Side-chain changes in a minibinder against a Blepharisma ubiquitin-like protein

The target is a ubiquitin-like domain-containing protein from Blepharisma stoltei.

Target sequence: MRITIEPERTLGIEAISVDPNYDDTIENVMCLISLKITTVSSSELELIYNGRLLPLSTTLDKQNIREGHTLQLKRRRTSCCTLL

Starting binder sequence: SKESEKEFKMKLRGAKYLKRELKKGKISKEEFEEEMRKVEKEAKKFEKGERREFRKMLDEVLRD

All structures and binding effects described here are computed predictions, not measurements.

The first round applies E7→R/K45→R to the starting design, which serves as the parent until something betters it. On the binder's first helix, E7 hydrogen-bonds to target S41 and S42; on its second, K45 rests against target T38. The bottom line is much poorer predicted binding. No reliable complex emerges. Arginine may suit the serine loop badly, but neither change can be blamed alone.

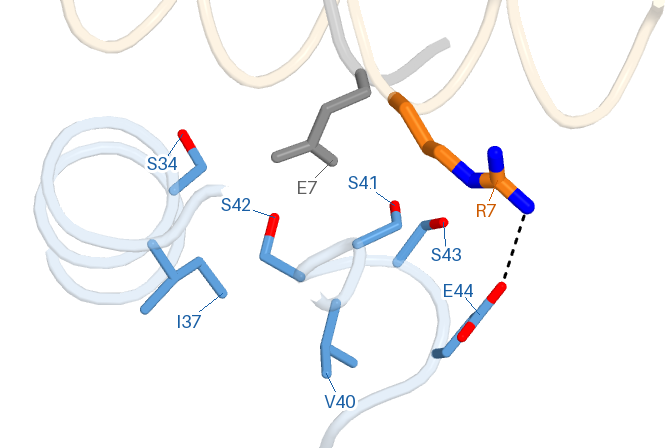
E7→R beside target S41, S42 and E44, with the old side chain gray, the new one orange and target residues blue. The close-ups each come from a single predicted structure, whose polar contacts are dashed; the description keeps to bonds found in a majority of the models.

Round two makes E7→I, removing the carboxylate that bonds to target S41 and S42. As a result, predicted affinity decreases. Isoleucine lies against target V40 and S41, but nonpolar contact apparently cannot replace the lost hydrogen bonds.

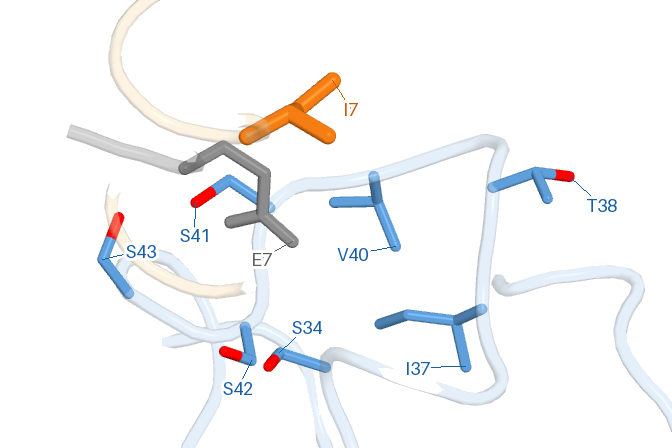
E7→I beside target V40, S41 and S42.

Round three tries K11→E/Y17→R on the first helix. K11 hydrogen-bonds to the target backbone at S34 and I37, while Y17 bonds to target N21 and D24 and covers N28 and L32. The computed effect is a large decrease in binding. The binder cannot be placed with confidence. Either loss could matter: glutamate cannot donate lysine's hydrogen bonds, and arginine lacks tyrosine's ring.

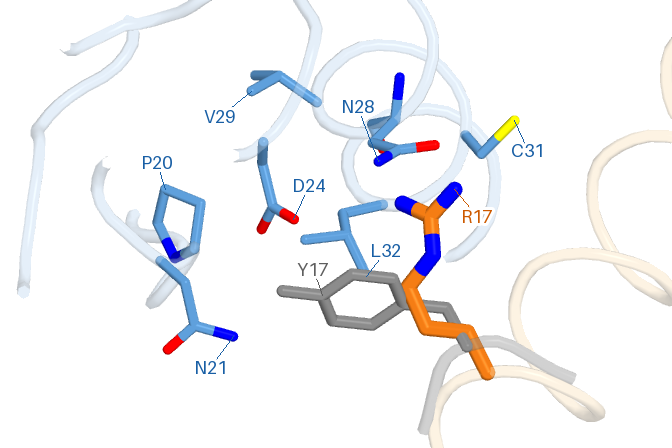
Y17→R among target N21, D24, N28 and L32.

Round four makes R13→H/L18→F on the same helix. R13 forms a salt bridge with target E27 and touches C31; L18 meets target L32 and L35. With this pair present, the binder's hold is expected to loosen greatly. The bound arrangement is uncertain, though histidine probably gives up the salt bridge and phenylalanine may crowd the leucines.

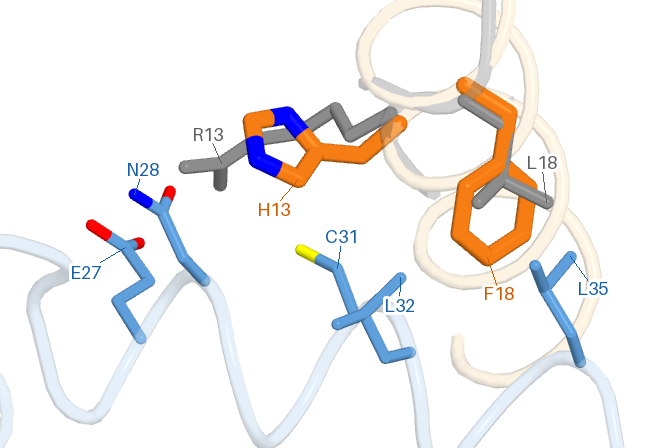
R13→H/L18→F near target E27, C31, L32 and L35.

Round five introduces G14→Y/E42→Q. G14, on the first helix, grazes target C31, L32 and L35, while E42, on the second, hydrogen-bonds to target T38. The upshot is far poorer modelled binding. No dependable complex is found. Tyrosine may be too large for glycine's space, although its effect is not isolated.

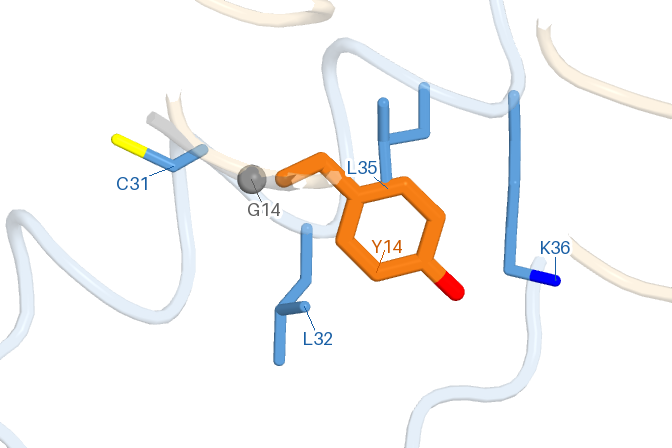
G14→Y facing target C31, L32 and L35.

Round six combines R13→Y/V39→G, replacing the arginine paired with target E27 and a second-helix valine touching target L35. Predicted affinity consequently falls sharply. There is no trustworthy structure to inspect, but tyrosine cannot keep the charge pair, and glycine may both reduce contact and weaken the helix.

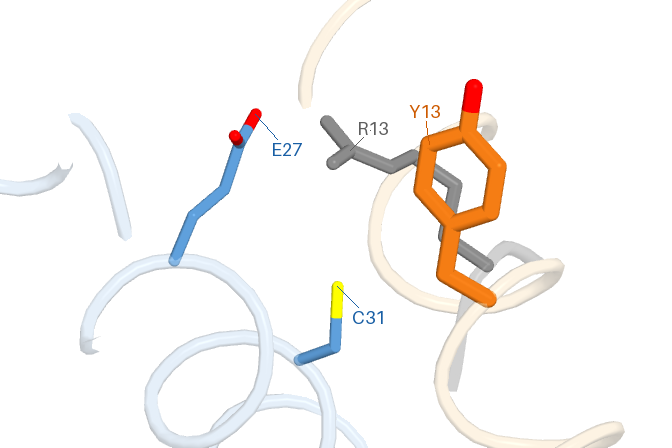
R13→Y beside target E27 and C31.

Round seven, still working from the starting design, makes E7→D, shortening the acid that bonds to target S41 and S42. The predicted change in binding is an increase, and this variant becomes the parent. Aspartate still touches target S41 and bonds to the side chain and backbone of S42. A shorter, less flexible acid may do this more economically, though the contacts alone do not explain the gain.

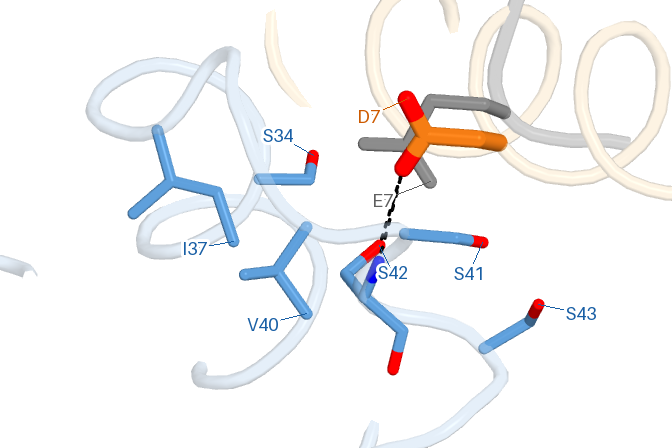
E7→D beside target S41, S42 and S43.

Round eight makes V39→P, where the new parent's valine only brushes target L35. With proline present, the modelled hold stays about the same, and the parent is kept. Proline and binder M36 both settle against target L35, perhaps offsetting proline's usual cost in a helix.

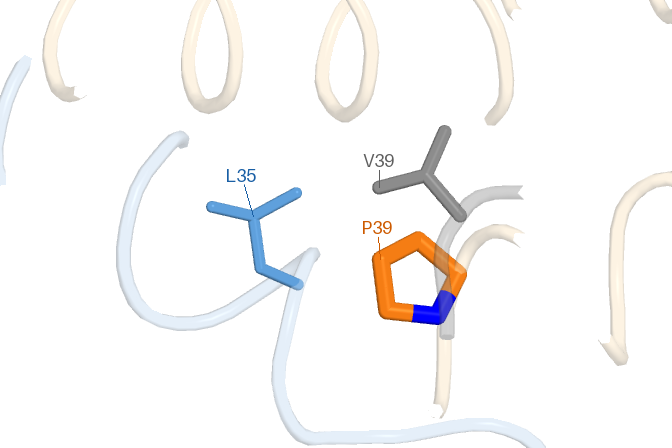
V39→P next to target L35.

Round nine tries A43→P/K45→F on the second helix. A43 has no lasting target contact, and K45 now only skims target T38. The net result is poorer predicted binding. Phenylalanine meets target I37 and T38, while proline stays out of contact. Helix strain from proline may outweigh the added packing, but the effects cannot be separated.

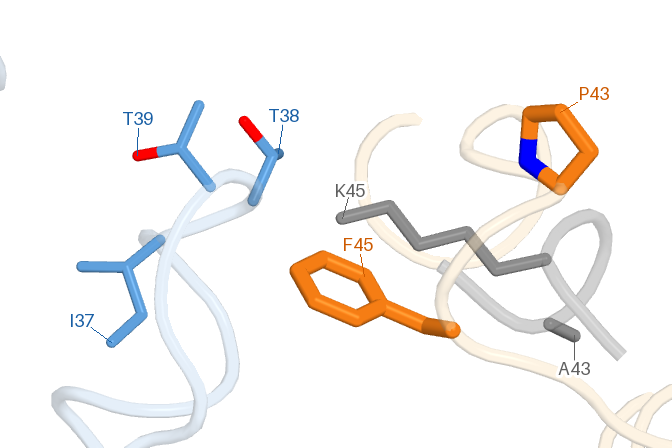
A43→P/K45→F with target I37, T38 and T39.

Round ten makes E21→R/E42→D. E21, on the first helix, hydrogen-bonds to target N21, and E42 leans on target T38. As a result of the pair, computed affinity drops steeply. Arginine keeps a bond to N21 and adds a salt bridge to target D19, and aspartate still reaches T38. However, binder Y17 and K26 lose hydrogen bonds to N21, and binder D7 loses its bond to the target S42 backbone. These losses plausibly cost more than the new charge pair earns.

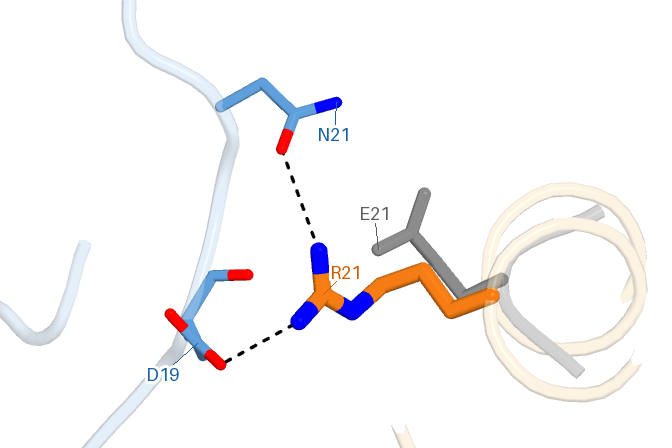
E21→R near target D19 and N21.

Round eleven makes E21→Q alone, neutralizing the side chain bonded to target N21. The modelled effect on binding is a decrease. Glutamine merely grazes target D19, and binder Y17 again loses a bond to N21. Glutamate thus seems to support a polar network beyond its own contact.

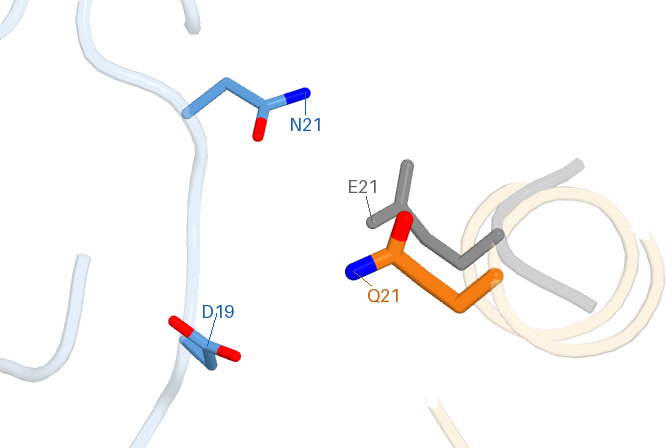
E21→Q near target D19 and N21.

Round twelve introduces K38→L/V39→P at second-helix positions that lightly touch target L35. With both present, the hold is expected to remain much as it was, and neither is carried forward. Leucine lies against target K36 and T38, and proline against L35. The extra contact apparently brings little net benefit.

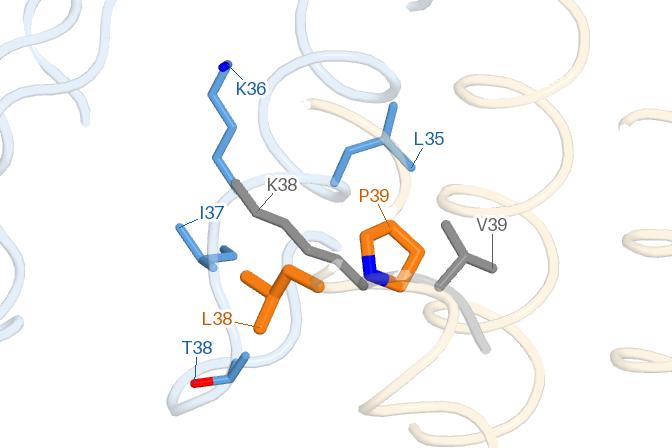
K38→L/V39→P beside target L35, K36 and T38.

Round thirteen makes K24→A/E35→K. K24, on the first helix, scarcely reaches target N21; E35, on the second, forms a salt bridge with target K36. The bottom line is much poorer predicted binding. No convincing placement results. Repulsion between the new lysine and target K36 is a likely cause, although the alanine may contribute.

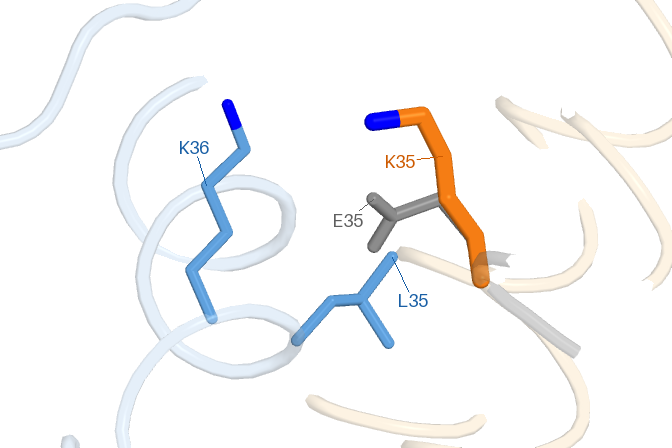
E35→K beside target L35 and K36.

Round fourteen makes E40→K at a second-helix position with no persistent target contact. Following this change, predicted affinity roughly holds, and the parent stays. Lysine also remains clear of the target, which probably explains why the charge reversal is tolerated.

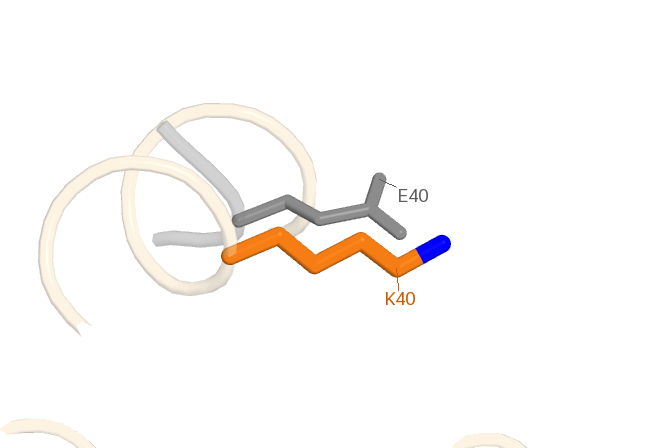
E40→K, with no target residue near enough to draw.

Round fifteen tries E3→N/D7→L on the first helix. E3 hydrogen-bonds to target S43 and sits near the like-charged E44, while D7 bonds to target S42. The computed change in binding is a large decrease. Both new side chains make only glancing contact. As with isoleucine earlier, leucine offers the serines no hydrogen bond, and any relief of repulsion at binder position 3 seems insufficient.

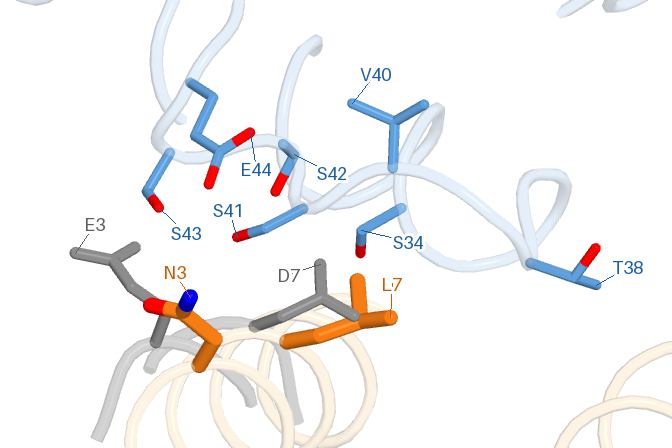
E3→N/D7→L along target S41, S42, S43 and E44.

Round sixteen makes E35→D/E42→F. E35 pairs with target K36, and E42 rests on target T38. Provided both changes are present, the binder's hold is predicted to tighten greatly, and both are kept. Aspartate preserves the salt bridge and now also presses against K36, while phenylalanine covers T38. Elsewhere, binder D7 gains hydrogen bonds to target S41 and the S43 backbone, and binder M10 meets target S34. The binder may be seated more snugly overall, but neither change can take sole credit.

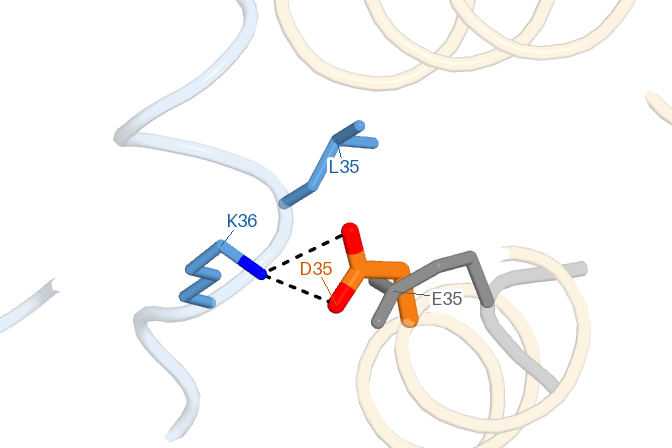
E35→D beside target L35 and K36.

The best design carries E7→D/E35→D/E42→F. Its interface is modelled with confidence, and it is predicted to bind far better than the start.

Final binder sequence: SKESEKDFKMKLRGAKYLKRELKKGKISKEEFEEDMRKVEKFAKKFEKGERREFRKMLDEVLRD

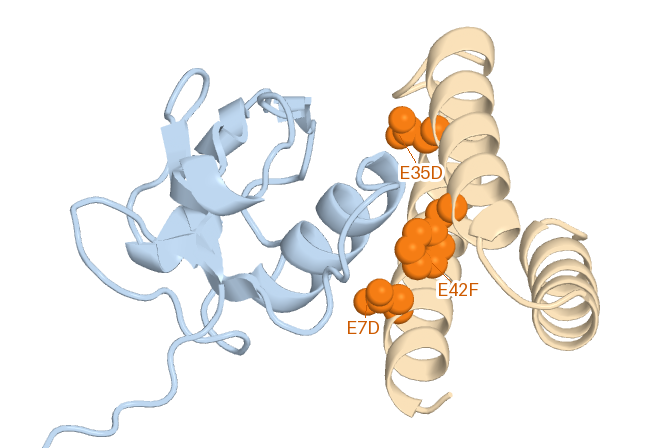
The final complex, with the target pale blue, the binder pale orange and the side chains from E7→D/E35→D/E42→F as orange spheres.

On the binder's first helix, the predictions favor a short acid at position 7 for the target's S41 to S43 loop, and glutamate over glutamine at 21. Between them, the favored design keeps M10 and L18 against nonpolar side chains of the target helix, K11 bonded to the target backbone, R13 paired with target E27, Y17 bonded to target N21 and D24, and glycine at 14. Support for these is weaker, since they change only in pairs or, for M10, not at all.

On the second helix, the predictions favor aspartate at 35, facing target K36, together with phenylalanine at 42, against target T38. Binder positions 38 to 40 tolerate some variation. The predictions argue against a nonpolar residue at 7 and against disturbing the hydrogen bonds around target N21. Less certainly, they disfavor positive charge at 7 or 35, bulk at 14, and proline at 43.